# Swapping side chains on a minibinder for a Thioalkalivibrio Lcl domain

The target was the Lcl C-terminal domain-containing protein from Thioalkalivibrio.

Target sequence: MKRLIAGVALLLAAPLMASADPGDSRYEPIAEGAVIHDHQTGLQWMRCSLGQSWTGQSCSGRADRFTWDQARDLNTEFAGKDGWRLPTMDELQTLVEYRMFNPAIDPTAFPETPPSNFWSSSEAAYDAYYAWSVHFANGFSNWRHKRQRFEARLVRDPE

Starting binder: EEEEEEEEESAYGMSKEEFEEIAKIIFKELGDRTPEIRKETNRKVRKSKRPFTNEEILIIFLKLWEKFKQ

Backbone model:
Amino acid sequence: MKRLIAGVALLLAAPLMASADPGDSRYEPIAEGAVIHDHQTGLQWMRCSLGQSWTGQSCSGRADRFTWDQARDLNTEFAGKDGWRLPTMDELQTLVEYRMFNPAIDPTAFPETPPSNFWSSSEAAYDAYYAWSVHFANGFSNWRHKRQRFEARLVRDPE
Amino acid sequence: EEEEEEEEESAYGMSKEEFEEIAKIIFKELGDRTPEIRKETNRKVRKSKRPFTNEEILIIFLKLWEKFKQ
């Protein structure tokens, strides 16, 4: 009897319910909606592509574009938080939603995401002039010459 | 065997431009309906030792799509 009651209470308030937000609550808006906490990875993301502005409901304006060196050196405070940086390729890849197309990303969590290339901080293993990017039209990654100008979405560890 | 046709387009009787255009049409038709194939295409691209052109990525996608269709 106590284990059944504790099991029900644990199920209703359990970490599984808090951490098992499968798809529906993976992305939690925080900081008045300007930051997305991703419960699947524990990472926090700027909701808008860098250069856009969070309006309280959507991302407005044109996203900025950067060479890889510029994007790698991005270091800013945002929404009262610091530690914002260019994501690794593995981190950036976690945002790809293959069930979506053009853009291949959750449009509720990340509205107005340009369907274009975004830089990662990961360099190409076989050619130092290249770094990895993700194209959010289709979710494909590829390595691109570091002199090209692409968008960026910054990430932080919450701790 | 001198099948070293560096001109891959000659193998299917089409120019490179014609092949690319057909691949674009097929990719556009199937792109949003093939999440698992796009995921597997990306896995192959992630293992690459050189960057792929858009045409090469579409060819990988089409070959996977044909395999899974069967």
């Amino acid at each position: 009897m106590k284990r059944l009651i504790a099991g029900v209470a644990l199920l209703l308030a359990a970490p599984l319910m808090a951490s098992a937000d499968p798809g529906d609550s993976r992305y939690e808006p925080i900081a008045e909606g300007a930051v997305i906490h991703d419960h699947q990875t524990g990472l926090q993301w700027m909701r808008c592509s860098l250069g856009q502005s969070w309006t309280g409901q959507s991302c407005s304006g044109r996203a900025d574009r950067f060479t890889w060196d510029q994007a790698r050196d991005l270091n800013t405070e945002f929404a009262g938080k610091d530690g914002w940086r260019l994501p690794t390729m593995d981190e950036l890849q976690t945002l790809v939603e293959y069930r979506m197309f053009n853009p291949a990303i959750d449009p509720t969590a990340f509205p107005e995401t340009p369907p274009s290339n975004f830089w990662s901080s990961s360099e190409a293993a076989y050619d130092a002039y290249y770094a990895w990017s993700v194209h959010f039209a289709n979710g494909f990654s590829n390595w691109r010459h570091k002199r090209q100008r692409f968008e960026a979405r910054l990430v932080r560890d919450p701790e | 065997e001198e099948e070293e046709e560096e001109e891959e387009e000659s193998a299917y009787g089409m120019s490179k431009e014609e092949f690319e255009e057909i691949a674009k049409i097929i990719f556009k038709e199937l792109g949003d309906r093939t999440p698992e194939i796009r995921k597997e295409t990306n896995r192959k691209v992630r293992k690459s030792k050189r960057p792929f052109t858009n045409e090469e990525i579409l060819i990988i996608f089409l070959k996977l799509w044909e395999k899974f269709k069967q």

All structures and binding changes here were predicted by computation, and none was checked by experiment.

## Round 1: R46K

Honestly, the R46K mutant looked like a step backward in predicted binding. The binder's R46, on helix 3, had rested against the target's M89 and W132 and formed a salt bridge with its D90. Lysine kept the charge and the M89 contact but turned to Q93 and S141, losing D90 and W132. The binder's R50 also lost its backbone hydrogen bond to the target's W143, so the cost may have been spread beyond the swap itself.

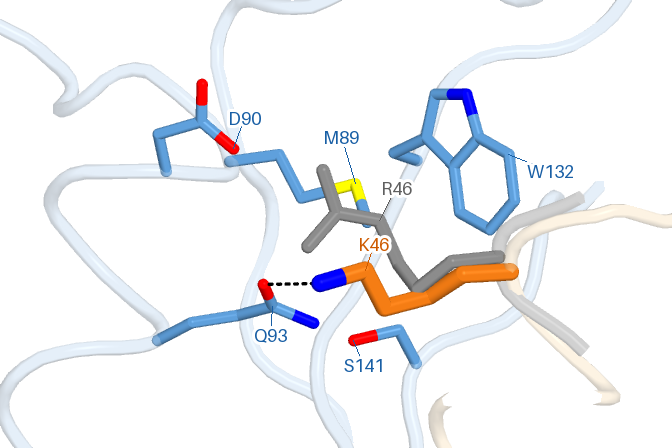
R46K beside target residues M89, D90, Q93, W132 and S141, with the old side chain gray, the new one orange and the target's residues blue. These views use one predicted model apiece and draw its polar contacts as dashes; the text counts only contacts that most of the models share.

## Round 2: S48Y

S48Y: a far worse binder, by prediction. S48, in the binder's loop after helix 3, had hydrogen-bonded to the target's W143. With tyrosine there, the complex could not be modelled reliably. A large ring may simply not fit where serine did.

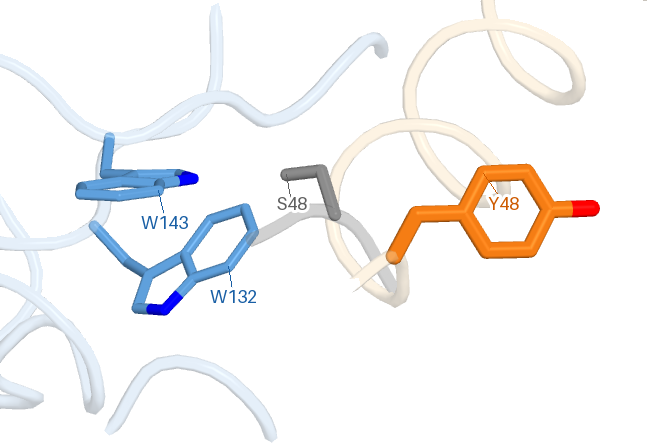
S48Y laid onto the earlier design's pose, with target residues W132 and W143.

## Round 3: V45L/R46W/P51K

Against the current lead, still the starting design, V45L/R46W/P51K lost on predicted affinity. The binder shifted, and position 45 moved from the target's N142 to its F140. W46 lay against the target's M89, Q93 and W132 but could not pair with D90. K51 kept proline's contact with the target's W143 and added a hydrogen bond to its Y130. Among other losses, the binder's N42 and S48 gave up hydrogen bonds to the target's Q93 and W143. This round alone could not assign the blame.

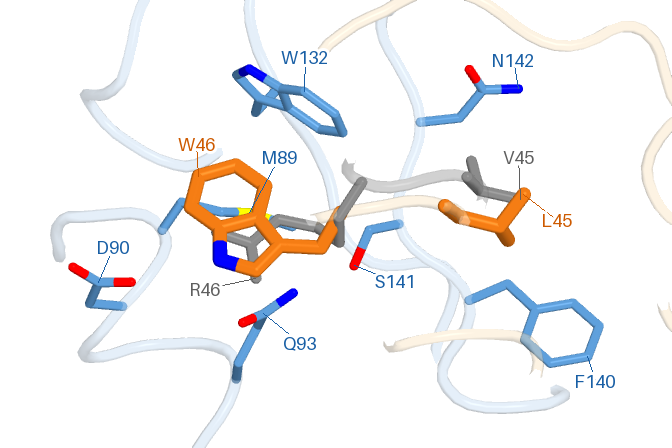
R46W and V45L among target residues including M89, D90, W132, F140 and N142.

## Round 4: S48V

Carrying S48V, the binder was predicted to attach far less firmly. No trustworthy binding arrangement emerged. Valine is much smaller than tyrosine, so bulk alone seemed an incomplete explanation. Both swaps removed the compact polar side chain beside the target's W143, and both may have disturbed the loop's shape.

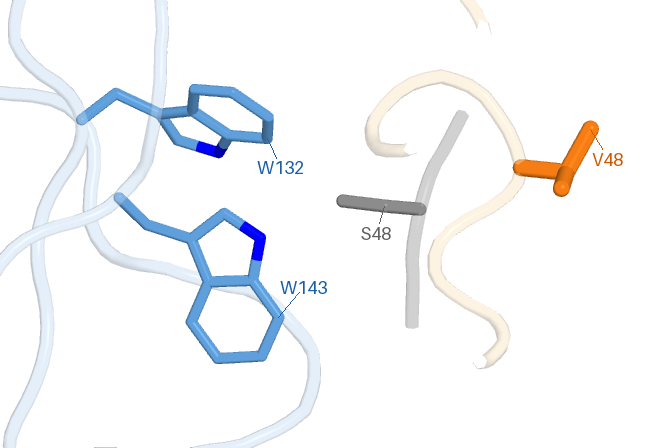
S48V placed on the earlier design's pose, near target residues W132 and W143.

## Round 5: K39Y/V45T/K49R

The K39Y/V45T/K49R mutant looked like a big step backward in the prediction. The binder's K39, V45 and K49 had touched the target's Y98, N142 and Y126, respectively. The variant had no dependable placement on the target, leaving no new contacts to compare and no way to single out a swap.

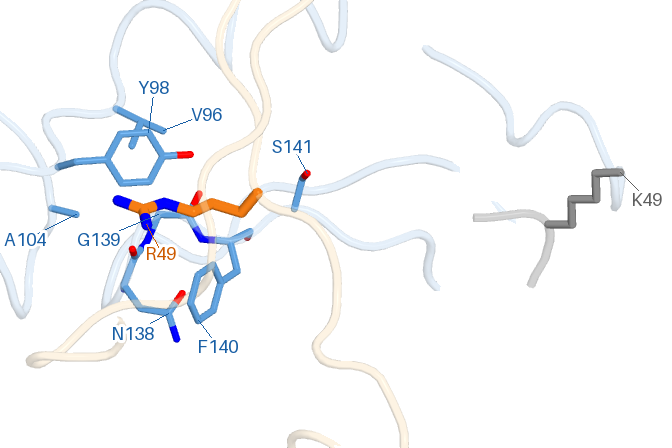
K49R laid onto the earlier design's pose, with target residues including Y98, N138, F140 and S141.

## Round 6: R38V/K39Y/N42Q

R38V/K39Y/N42Q: a much weaker predicted binder. Again, how it would sit was unclear. The binder's R38 had hydrogen-bonded to the target backbone at Y98, M100 and N138, while its N42 had bonded to the target's Q93, Y98 and S141. Valine cannot make such side-chain bonds, and glutamine's extra length could misplace the amide. Still, K39Y appeared in both this round and the previous one, so it was also a suspect.

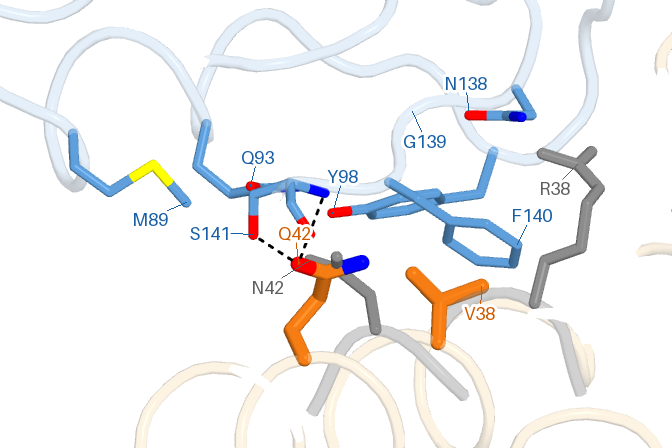
N42Q and R38V with target residues including Q93, Y98, N138, F140 and S141.

## Round 7: R50Y

Compared with the current lead, R50Y lost heavily on predicted affinity. The binder's R50 had leaned on the target's W143 and hydrogen-bonded to it through the backbone. Tyrosine could in principle do both, yet the variant found no convincing pose. The old contacts did not explain a drop this large.

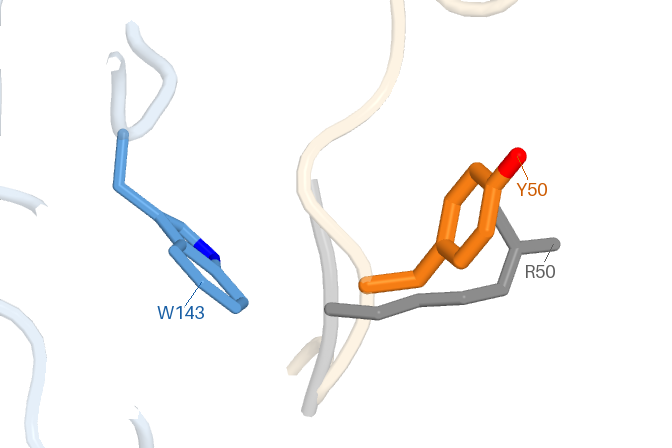
R50Y next to the target's W143.

## Round 8: S48M

With S48M, the binder was expected to hold on less firmly. This time there was a pose to inspect. Methionine only grazed the target's N142 and W143, and serine's hydrogen bond was gone. The binder's R50 also let go of W143, and its V45 left N142. Like tyrosine and valine, methionine seemed unable to stand in for a small polar residue, though its flexibility may have softened the damage.

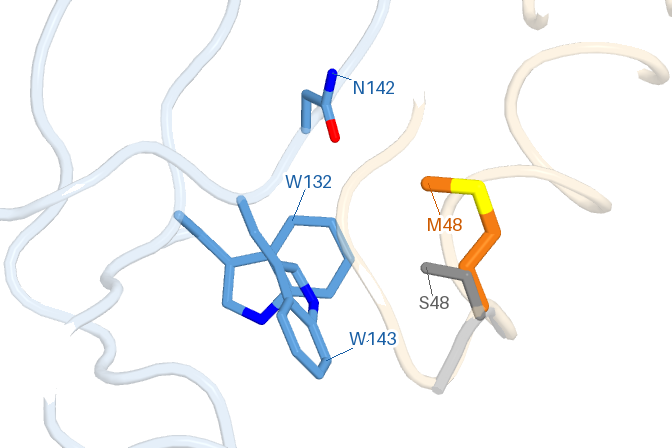
S48M with target residues W132, N142 and W143.

## Round 9: R38H

Frankly, R38H looked like a setback for predicted binding. The shorter histidine still touched the target's Y98 and F140 and bonded to the N138 backbone, but lost arginine's bonds to the Y98 and M100 backbone. The pose moved, and the binder's N42 lost its hydrogen bonds to the target's Q93 and Y98. New contacts, including a salt bridge from binder D32 to target R99, apparently did not compensate.

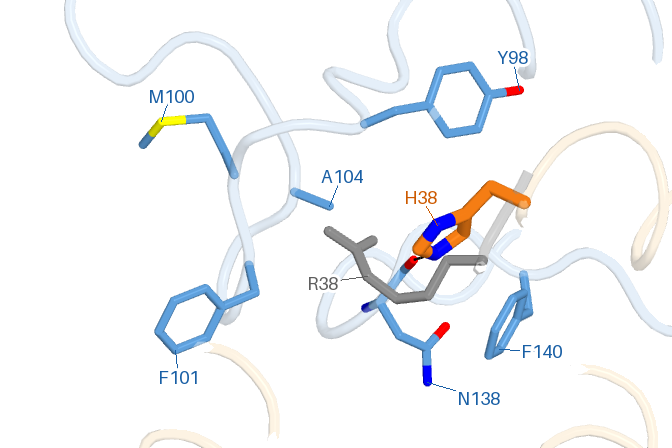
R38H among target residues including Y98, M100, F101, N138 and F140.

## Round 10: V45L

V45L: a better binder in the prediction. On helix 3, valine had touched the target's polar N142, whereas the longer leucine reached its F140, a more natural partner for a hydrocarbon side chain. As the pose adjusted, binder K24 met target F101 and binder R46 bonded to target Q93, although N42 and F52 on the binder each lost a hydrogen bond.

V45L became the current lead. Its gain suggested that the trouble in round 3 had come from R46W, P51K or the combination.

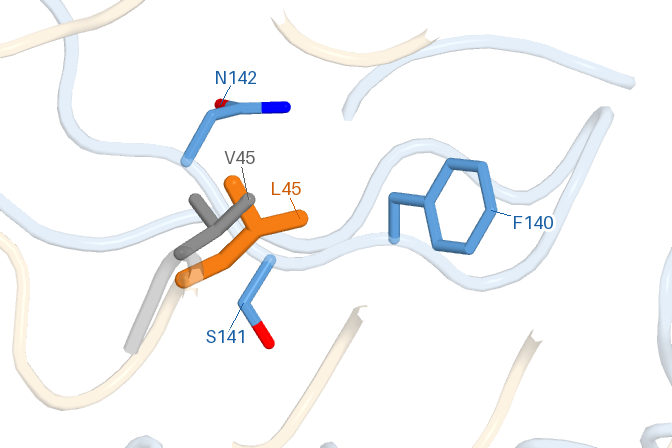
V45L beside target residues F140, S141 and N142.

## Round 11: K39R

Against the new lead, K39R roughly tied on predicted affinity. Arginine lay against the target's Y98 just as lysine had, so either long, positive side chain seemed adequate. The swap was not kept.

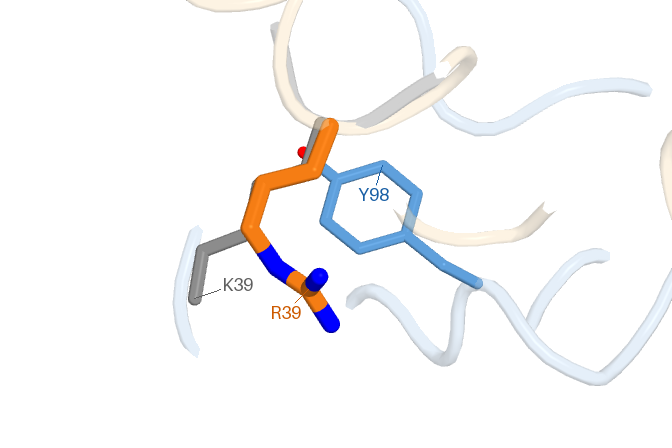
K39R against the target's Y98.

## Round 12: R38M

Carrying R38M, the binder was predicted to attach about as firmly as before. Methionine kept the contacts with the target's Y98 and F140 but lost all of arginine's hydrogen bonds to the target backbone. The pose shifted, and binder E20 gained a hydrogen bond to target N102.

Those arginine bonds were evidently dispensable in this design. A long, flexible side chain may matter more, which would fit the poorer showing of histidine, although that was tested before V45L. The lead kept R38.

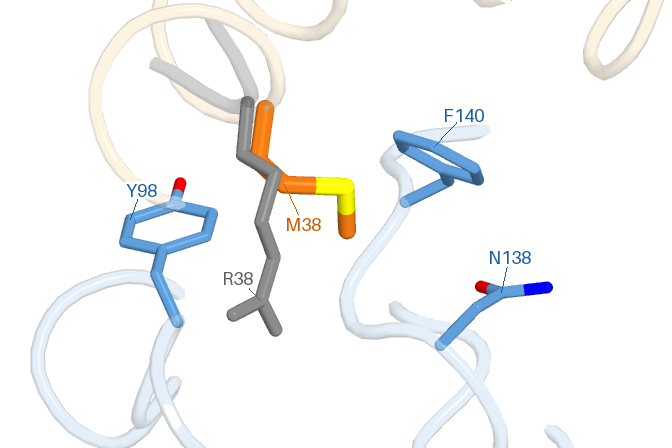
R38M with target residues Y98, N138 and F140, the old binder laid onto the new pose.

## Round 13: E4Y/T41M/T53Y

The E4Y/T41M/T53Y mutant looked like a step down in computed binding. Y4, on helix 1, only brushed the target's Q148, where glutamate had made no lasting contact. M41 touched the target's F140 as threonine had, and Y53 stayed at the fringe of its R144. The shifted pose even added contacts from binder F52 and I57 to target N142, so the contacts offered no clear reason for the loss.

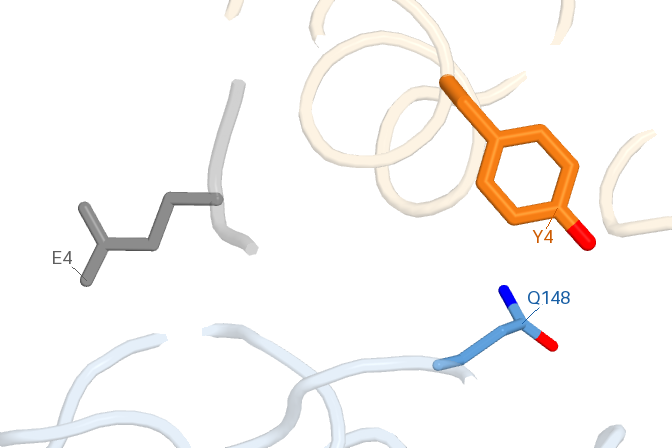
E4Y near the target's Q148, with the old binder laid onto the new pose.

## Round 14: K24W

K24W: no real change in predicted binding. On helix 2, lysine had touched the target's F101. Tryptophan settled against its N102 instead, while the binder's D32 picked up F101. The big ring seemed only to trade contacts, and it was not carried forward.

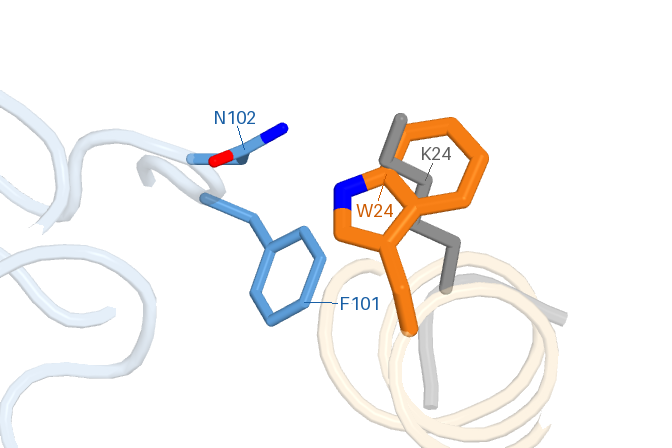
K24W with target residues F101 and N102.

## Round 15: E3D/K24A/W65Y

Set against the current lead, E3D/K24A/W65Y came out about level on predicted affinity. The binder's E3 had only skimmed the target's R147 and R149, and D3 made no lasting contact. Neither residue at position 65 engaged the target. A24 gave up the target's F101, and binder F61 left target F140, at no evident net cost. Together with round 14, this suggested that position 24 contributed little. The lead was unchanged.

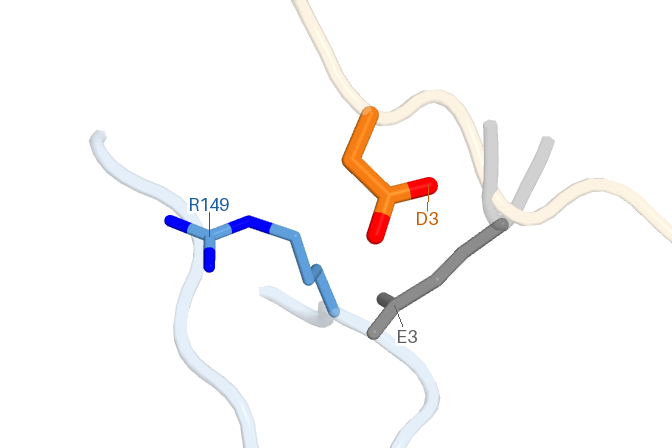
E3D near the target's R149, with the old binder laid onto the new pose.

## Round 16: K16Q/R46M/F52V

With K16Q/R46M/F52V, the binder was predicted to attach more firmly. K16 had made no steady contact, but Q16 lay against the target's H135 and hydrogen-bonded to it. M46 touched the target's Q93 and gave up arginine's wider network, including the D90 salt bridge. At position 52, the backbone hydrogen bond moved from the target's R144 to its N142.

The shift also drew in more of helix 2, with binder F19 meeting target F140 and binder E20 bonding to target N138. The binder's N42 regained its bond to target Q93, while its S48 and N54 lost theirs to W143 and R144. No single swap could take the credit, but the salt bridge was not essential in this setting. All three swaps went into the lead.

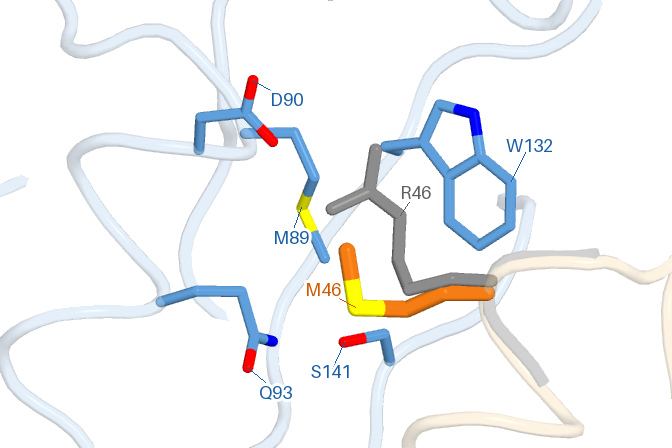
R46M with target residues M89, D90, Q93, W132 and S141.

## Round 17: A23L

Honestly, A23L looked like an improvement in predicted binding. Alanine, on helix 2, had made no steady contact, while leucine reached the target's F101, N138 and F140. It probably filled hydrophobic space between the aromatic rings, taking over the N138 and F140 contacts from the binder's F27. The binder's S48 also gained a backbone hydrogen bond to the target's W143. The swap was kept.

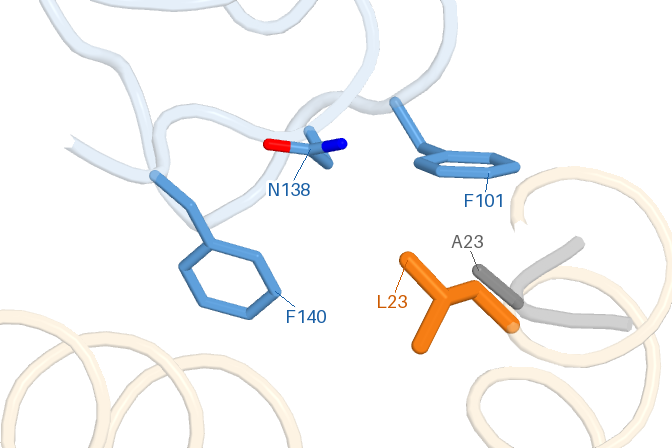
A23L among target residues F101, N138 and F140.

## What the predictions favor for this target

The best design was K16Q/A23L/V45L/R46M/F52V, predicted to bind far better than the start, with a confidently modelled interface.

Final binder: EEEEEEEEESAYGMSQEEFEEILKIIFKELGDRTPEIRKETNRKLMKSKRPVTNEEILIIFLKLWEKFKQ

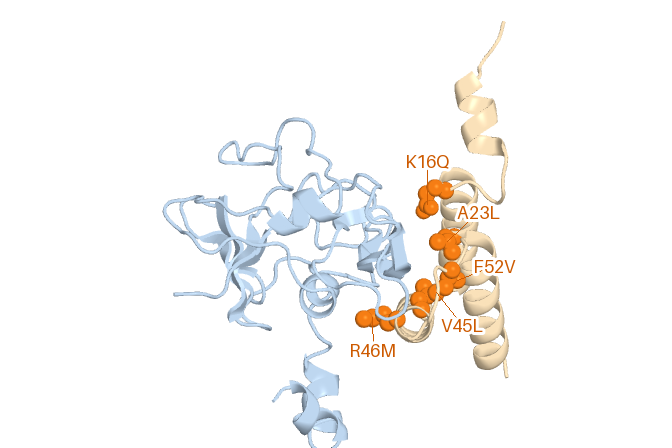
The whole final complex, with the target pale blue, the binder pale orange and side chains that differ from the start as orange spheres.

Above all, the predictions favor hydrophobic cover for the target's F140. The binder's F19, L23, R38, T41, N42, L45 and I57 all met that ring, and L23 and F27 covered the target's F101. Leucine at 23 and at 45 gave the only gains traceable to single swaps.

Around that core, the models favor keeping the binder's N42 for hydrogen bonds to the target's Q93, Y98 and S141, although it was never swapped alone. Long, flexible side chains suited the target's Y98: arginine or methionine at binder position 38, and lysine or arginine at 39. Binder Q16 and E20 supplied polar partners for target H135 and N138. M46 and V52 were favored only as a package with Q16.

The binder's loop by the target's W143 was the least forgiving region, and the predictions favor leaving S48 and R50 alone. They argue against tyrosine, valine or methionine at 48, tyrosine at 50, histidine at 38 and lysine at 46. Extra bulk at 24, or at weakly engaged positions such as 4 and 53, brought no predicted benefit in the variants tried.